Student: The target is a bacterial tetratricopeptide repeat protein whose helices present aromatic and aliphatic side chains among charged ones. How can a 73-residue minibinder cover the greasy parts while accommodating the charges?

The target sequence: MGLVFLLLLATLACSQKKSAQDYFNEGAKCFEKGEFDRAIEFYNKGIAQAPGSAVGYNLLGMAYRFKFNQSGKKEWRDKEIESFKKSIELEPDFVPALVNLGATFYYSGDKKKAASYFKHALEVMPNHPEAEQLKKMIVEGSEE

The starting binder: MKKEDREIYKKALRKMLKKTKDDGLDEFIFAILQWIRYAEQYGPDDEEIDERIDKMFDRALEKFRKDLKKEKK

Folding the sequences together gives this model.
């Protein structure tokens, strides 16, 4: 067994690393501690492993939401919205991202746009566990 | 944590949403509720996930208690 083969095995061993799910779990641990910059870093690593992950972009959007909650800076709200939109682009019927983006618009004061996303979520999952609350929020958007 | 315990947490979070009138607290509690649903559907079924959900619920409960104290004044 030659030295080149051993170096190749070491390279392959180094490339066999955390899955996208492992990175998302690490990010969630940081998120729980309020370490949102670190959570974002881990979520981006997970997305690099699974670029089509609607789940990964939903998690990223949630981290940007809490960055906005800390600072009030519009740039974090914009990144939050962009992330949830990317999640929905990747999986148009991904109920978690539909509900999250709807909530972002609702709490930002655009209740009409929020209602549109909540309606879509309920079309996909009519018995959503939060259906009563979502219906109430939809009505509020109609009365703007 | 067991599935029955998660259902109790989710019911408690919904009750908190109905009682609060603070939009920032509402958004926070709603976000935690959606995070719990994520963990149930997409997270690994391991003790680390359950422990993280428990910690997030405790944060929601603590913020809610602060909100209730303000409302009583």
């Amino acid at each position: 067994m030659g030295l080149v083969f051993l170096l190749l095995l070491a390279t392959l061993a180094c490339s066999q690393k955390k899955s996208a799910q492992d990175y998302f779990n690490e990010g969630a641990k940081c998120f729980e501690k309020g370490e949102f910059d670190r959570a974002i870093e881990f979520y981006n690593k997970g997305i690099a492993q699974a670029p089509g992950s609607a789940v990964g972009y939903n998690l990223l959007g949630m981290a940007y939401r809490f960055k906005f909650n800390q600072s009030g800076k519009k740039e974090w709200r914009d990144k939050e919205i962009e992330s949830f939109k990317k999640s929905i682009e990747l999986e148009p019927d991904f109920v978690p991202a539909l509900v999250n983006l709807g909530a972002t618009f609702y709490y930002s004061g655009d209740k009409k746009k929020a209602a549109s996303y909540f309606k879509h979520a309920l079309e996909v999952m009519p018995n959503h566990p939060e259906a009563e609350q979502l219906k109430k929020m939809i009505v509020e958007g109609s009365e703007e | 944590m067991k599935k029955e315990d998660r259902e109790i947490y989710k019911k408690a979070l919904r009750k908190m949403l109905k009682k609060t009138k603070d939009d920032g607290l509402d958004e926070f509690i709603f976000a935690i509720l959606q995070w719990i649903r994520y963990a149930e559907q997409y997270g690994p079924d391991d003790e680390e996930i359950d422990e993280r959900i428990d910690k997030m619920f405790d944060r929601a409960l603590e913020k809610f208690r602060k909100d209730l104290k303000k409302e009583k004044k």

Tutor: We can follow that trial by trial, comparing each variant with the parent sequence, the best design so far. All structures and binding effects here come from computation, not experiment.

Student: I need a binder at least as good as the parent sequence. Does P44D clear that bar?

Tutor: No, it is predicted to fall short. The binder's loop residue Pro44 rests against target Asn25, whereas the aspartate variant has no reliable pose. Proline's rigidity may help shape the loop.

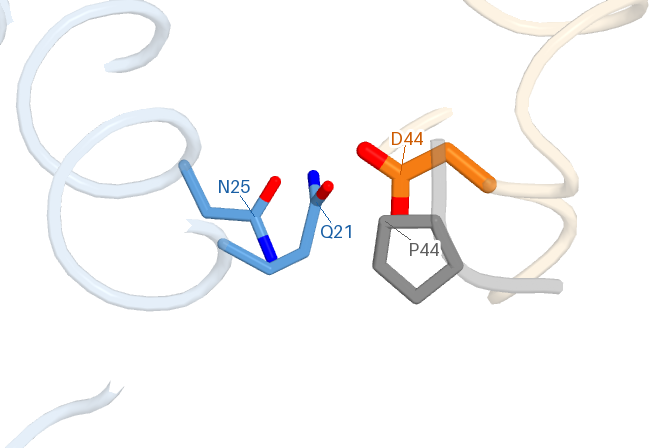
P44D overlaid on the parent's pose near target Gln21 and Asn25, with the old side chain gray, the new one orange and target residues blue. In every panel, a dashed line is a polar contact in that particular model; the text goes by what most predictions agree on, which may be fewer bonds.

Student: Does R37N weaken the interaction?

Tutor: No, the modelled interaction tightens. In binder helix 2, Arg37 lies against target His128 and Pro129. Asparagine keeps the proline contact and hydrogen-bonds to target Glu130, so a shorter polar group seems to suit this loop. The swap is kept.

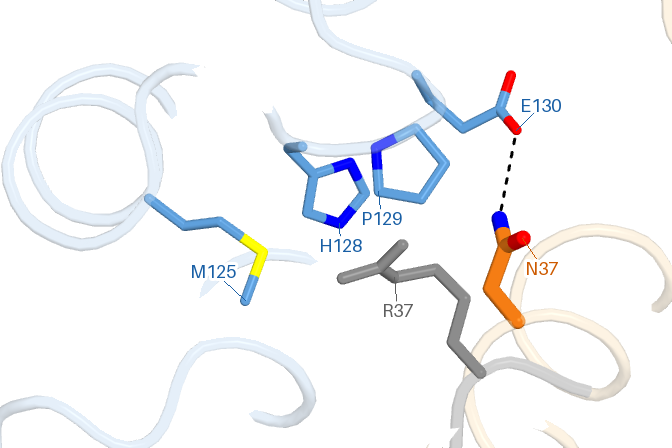
R37N beside target His128, Pro129 and Glu130.

Student: Does Q34L make this a weaker binder?

Tutor: No, a stronger one by prediction, and it is carried forward. Both side chains touch target Val99 from helix 2, but leucine probably matches that nonpolar partner better. Binder Leu17 and Phe30 also gain contact with target Gln133.

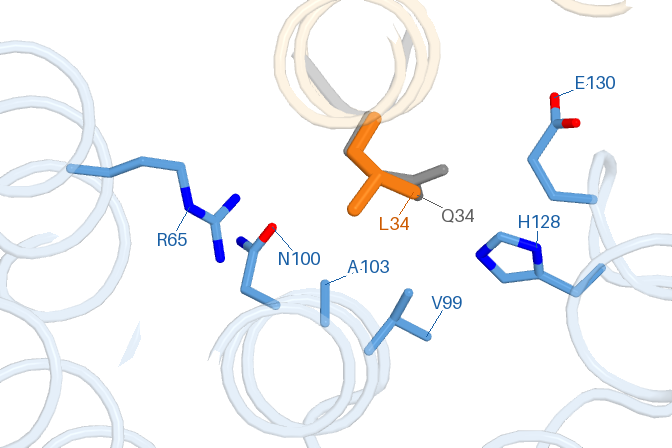
Q34L near target Val99, Asn100 and Ala103.

Student: Is R52N a gain or a loss?

Tutor: Seemingly a wash in the predictions, so the parent sequence stands. Arg52, in binder helix 3, leans on target Glu32. Asparagine keeps that contact and adds a hydrogen bond, without evident benefit.

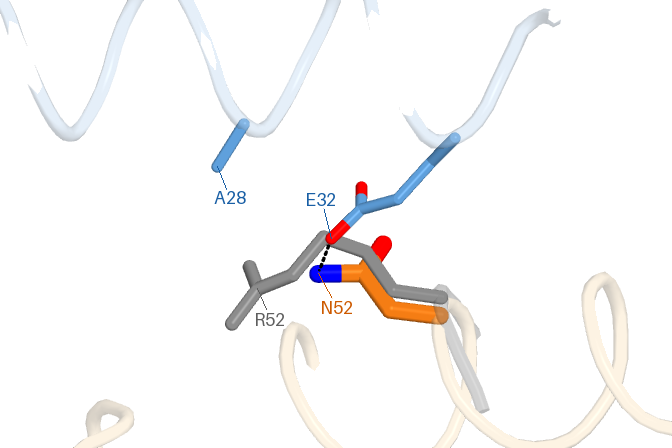
R52N near target Ala28 and Glu32.

Student: Does E27M weaken or strengthen the association?

Tutor: It is predicted to weaken it. Glu27, in binder helix 2, forms a salt bridge with target Arg77, despite sitting near target Glu80. Methionine touches the target's Phe68, Arg77 and Tyr107, but that packing apparently cannot replace the charge pair.

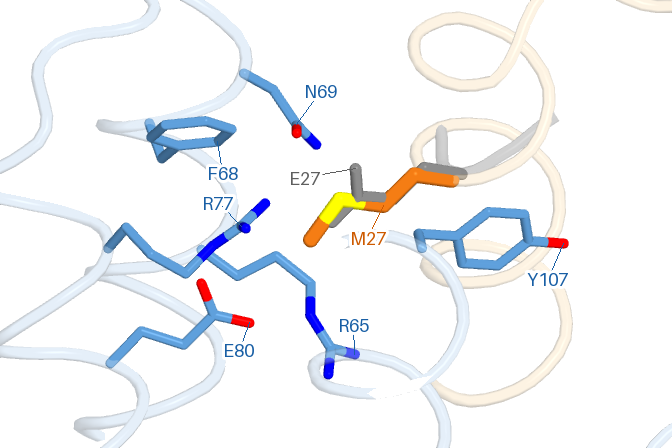
E27M among target Phe68, Arg77, Glu80 and Tyr107.

Student: Does E48A at least equal the parent sequence?

Tutor: Yes, it is expected to match it, though it is not adopted. Binder helix 3 loses its salt bridge to target Lys29, and alanine makes no lasting contact. Perhaps water competes for this charge pair, leaving it worth little.

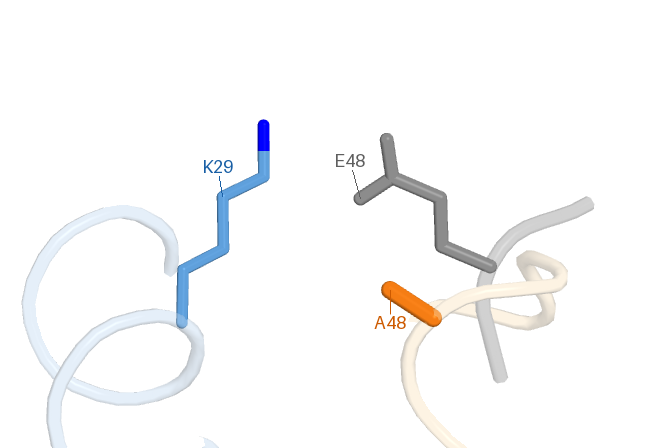
E48A opposite target Lys29.

Student: Does L33Y/N37H weaken the interaction?

Tutor: Yes, the predicted loss is large. Binder Tyr33 keeps leucine's contact with target Glu130 and adds a hydrogen bond, but His37 loses asparagine's bond to it and only grazes target Pro129. The binder shifts and its contacts with target Gln133 disappear. Two rings may crowd this loop, though neither can be blamed alone.

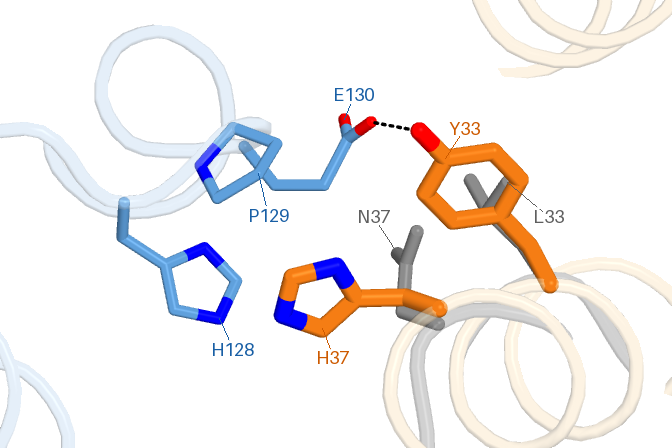
L33Y/N37H beside target His128, Pro129 and Glu130.

Student: Does D26L/Y38V make a weaker binder?

Tutor: Yes, far weaker by prediction, with no dependable pose. In the parent's helix 2, Asp26 touches target Tyr107, and Tyr38 spans target Leu59, Met62 and Pro96. Valine may be too short for that patch, but the swaps' effects cannot be separated.

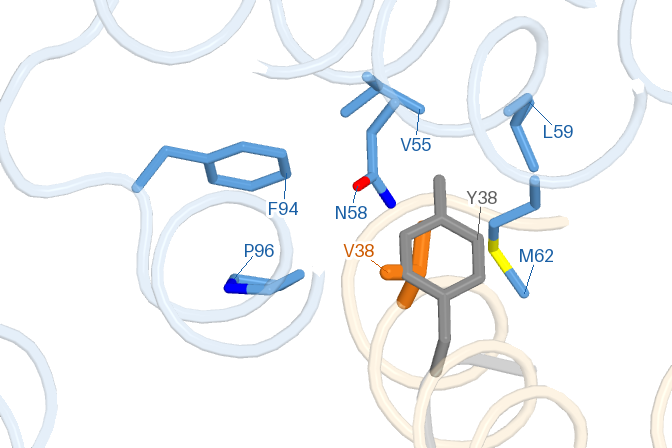
Y38V near target Leu59, Met62 and Pro96.

Student: Is E51R a gain or a loss?

Tutor: Neither, the model suggests, so it is left out. This position in binder helix 3 makes no steady target contact with either charge.

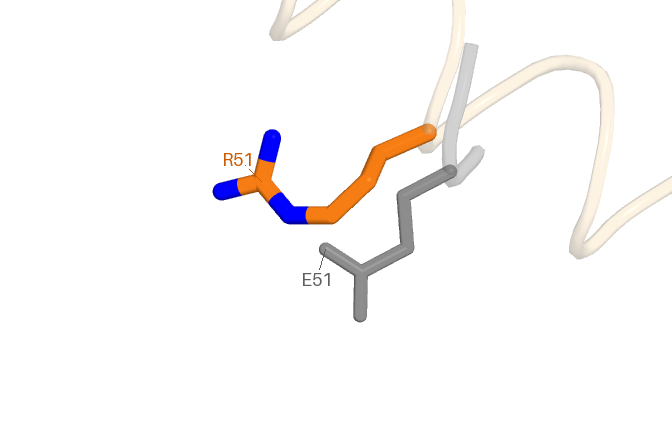
E51R, with no target residue close enough to draw.

Student: Does E48Q weaken or strengthen the association?

Tutor: It is predicted to do neither, and the parent sequence stays. Glutamine merely brushes target Lys29. As with alanine, the salt bridge looks dispensable.

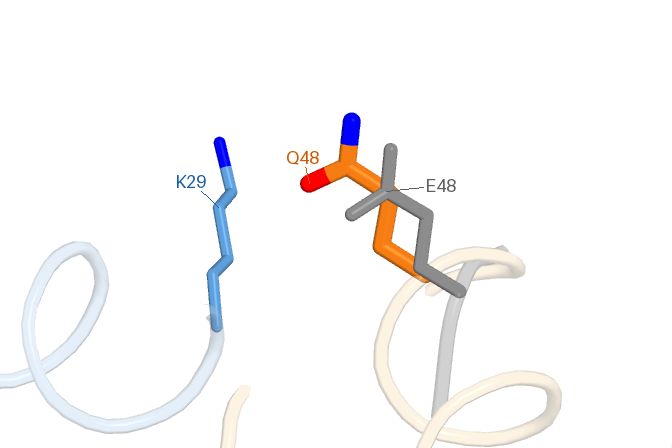
E48Q opposite target Lys29.

Student: Does R59K hold its own against the parent sequence?

Tutor: Yes, it matches it in the predictions, without replacing it. Arg59, in binder helix 3, hydrogen-bonds to the backbone of target Glu32 and Lys33. Lysine finds no steady contact, so those bonds seem to contribute little.

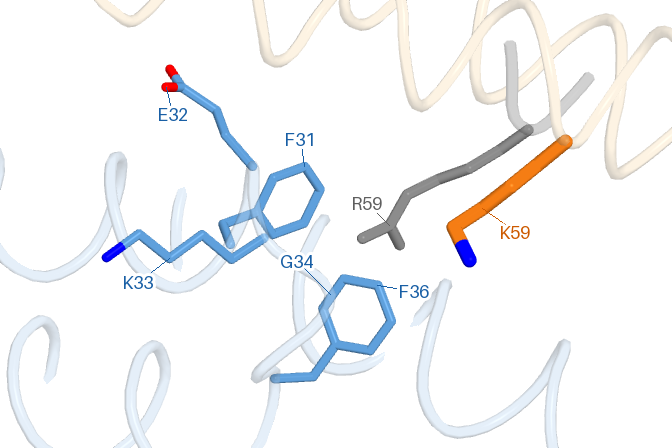
R59K near target Glu32, Lys33 and Gly34.

Student: Does D26K/G43F weaken the interaction?

Tutor: No, it is predicted to tighten, and both swaps are kept. Binder Lys26 touches target Tyr107, as aspartate did. In the binder's loop, Gly43 had no steady contact, while phenylalanine nestles against target Phe24, Asn25, Ala28 and Leu59. Binder Tyr38 and Tyr42 also gain hydrogen bonds. Covering that largely nonpolar patch is a plausible cause, but neither swap is isolated.

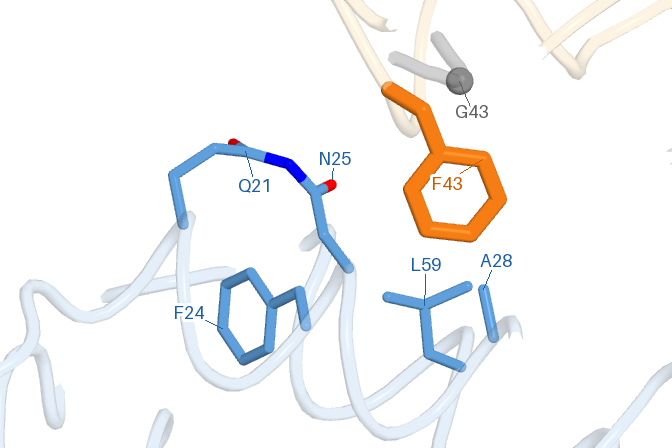
G43F among target Phe24, Asn25, Ala28 and Leu59.

Student: Does F43Y make a weaker binder?

Tutor: Yes, much weaker in the model. Of phenylalanine's partners, tyrosine retains only target Ala28. The added hydroxyl probably lacks room or a polar partner there, displacing the ring.

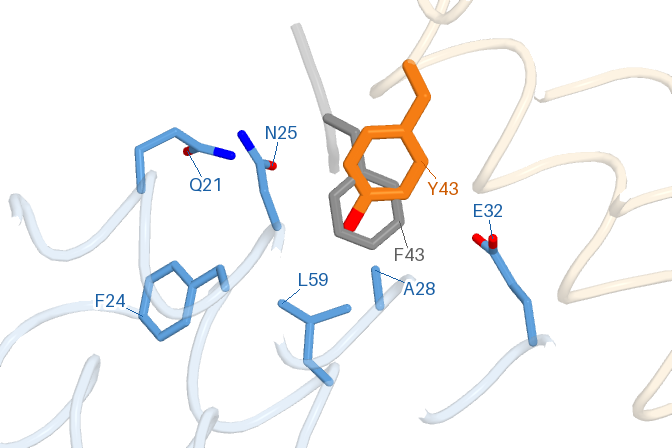
F43Y near target Phe24, Asn25, Ala28 and Leu59.

Student: Is W35Y a gain or a loss?

Tutor: A predicted loss. Trp35, in binder helix 2, packs against target Met62. Tyrosine keeps that contact, adds target Phe31 and hydrogen-bonds to target Glu32, while binder Tyr38 and Tyr42 lose their hydrogen bonds. The contacts give no clear explanation, though the broader indole may fill the space better.

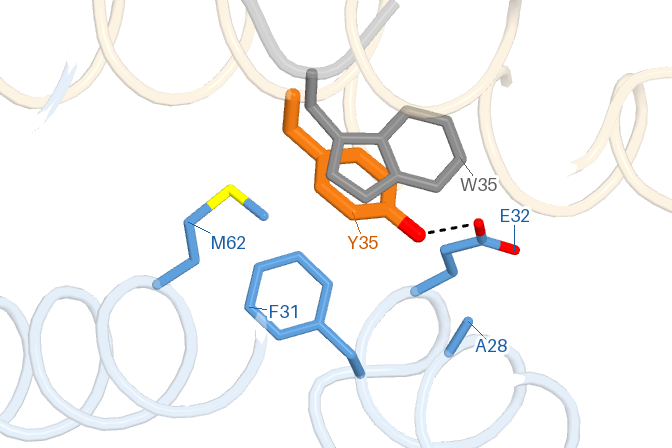
W35Y near target Phe31, Glu32 and Met62.

Student: Does N37D/R52N weaken or strengthen the association?

Tutor: It is predicted to strengthen it, and the pair enters the parent sequence. Binder Asp37 touches target Pro129 and Glu130, but trades a hydrogen bond for a nearby like charge. Binder Asn52 still touches target Glu32, without the salt bridge arginine makes in this parent. The hydrogen bonds from binder Tyr38 and Tyr42 go too, while binder Phe28 reaches target Asn69 and binder Trp35 reaches target Ala28. These changes do not readily explain the gain. R52N alone was neutral in an earlier background, which is not enough to credit N37D.

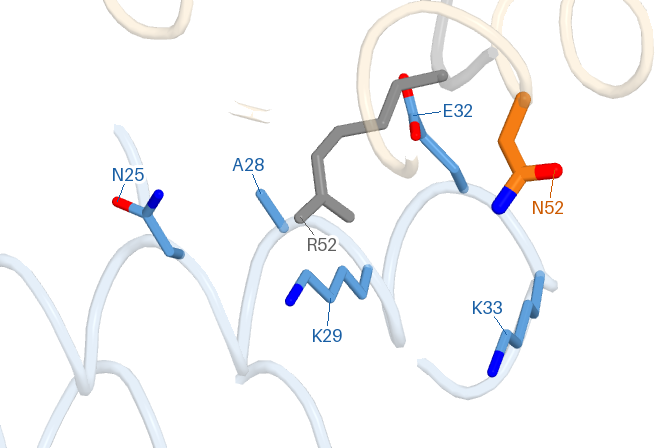
R52N near target Ala28, Lys29 and Glu32.

Student: Is W35Y/Y38F at least as good as the parent sequence?

Tutor: No, it is expected to fall short. Binder Phe38 keeps tyrosine's contacts with target Leu59, Met62 and Pro96, but binder Tyr35 loses tryptophan's reach to target Ala28 and Leu59. Since W35Y also hurt on its own, it is the likelier cause.

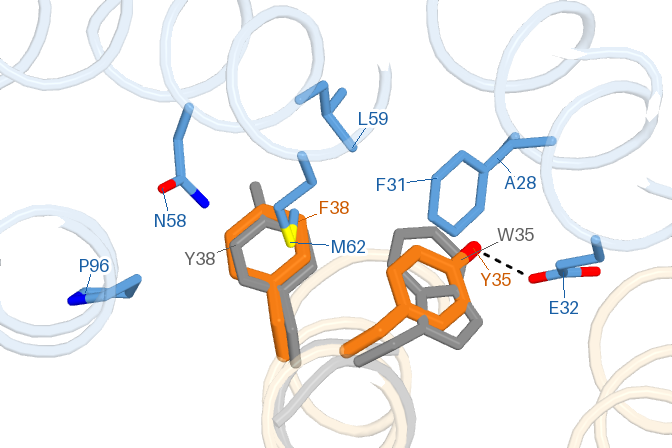
W35Y/Y38F near target Ala28, Leu59, Met62 and Pro96.

Student: Does I8A/Y38F weaken the interaction?

Tutor: No, the modelled interaction is essentially unaffected, and the parent sequence stands. Position 8, in binder helix 1, has no steady target contact before or after. Binder Phe38 loses target Met62 but still covers Leu59 and Pro96, suggesting that the hydroxyl is optional.

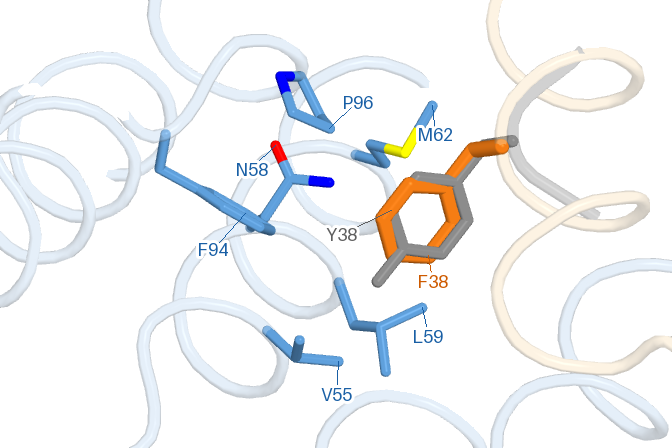
Y38F near target Leu59, Met62 and Pro96.

Student: Which design is best overall?

Tutor: The one carrying D26K/Q34L/R37D/G43F/R52N. It is predicted to bind far better than the starting design, with a confidently modelled interface.

Its sequence: MKKEDREIYKKALRKMLKKTKDDGLKEFIFAILLWIDYAEQYFPDDEEIDENIDKMFDRALEKFRKDLKKEKK

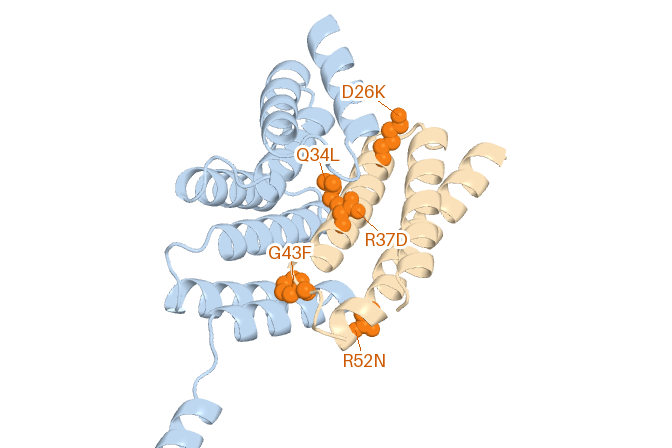
The final complex, with the target pale blue, the binder pale orange and side chains that differ from the start as orange spheres.

Student: So what does this target want from a binder?

Tutor: The predictions favor a nonpolar face along binder helix 2 and the following loop. That means leucine at 34 against target Val99, tryptophan at 35 over target Phe31 and Met62, probably an aromatic ring at 38 over target Leu59 and Pro96, and phenylalanine at 43 beside target Phe24 and Ala28. Binder Phe28, Phe30 and Tyr42 extend that face, though they go untested.

Around it, they favor glutamate at binder position 27 for target Arg77, a short polar side chain at 37 and proline at 44. Binder positions 48, 51, 52 and 59 look tolerant. They disfavor tyrosine at 35 or 43, methionine at 27, aspartate at 44, and the pairs L33Y/N37H and D26L/Y38V.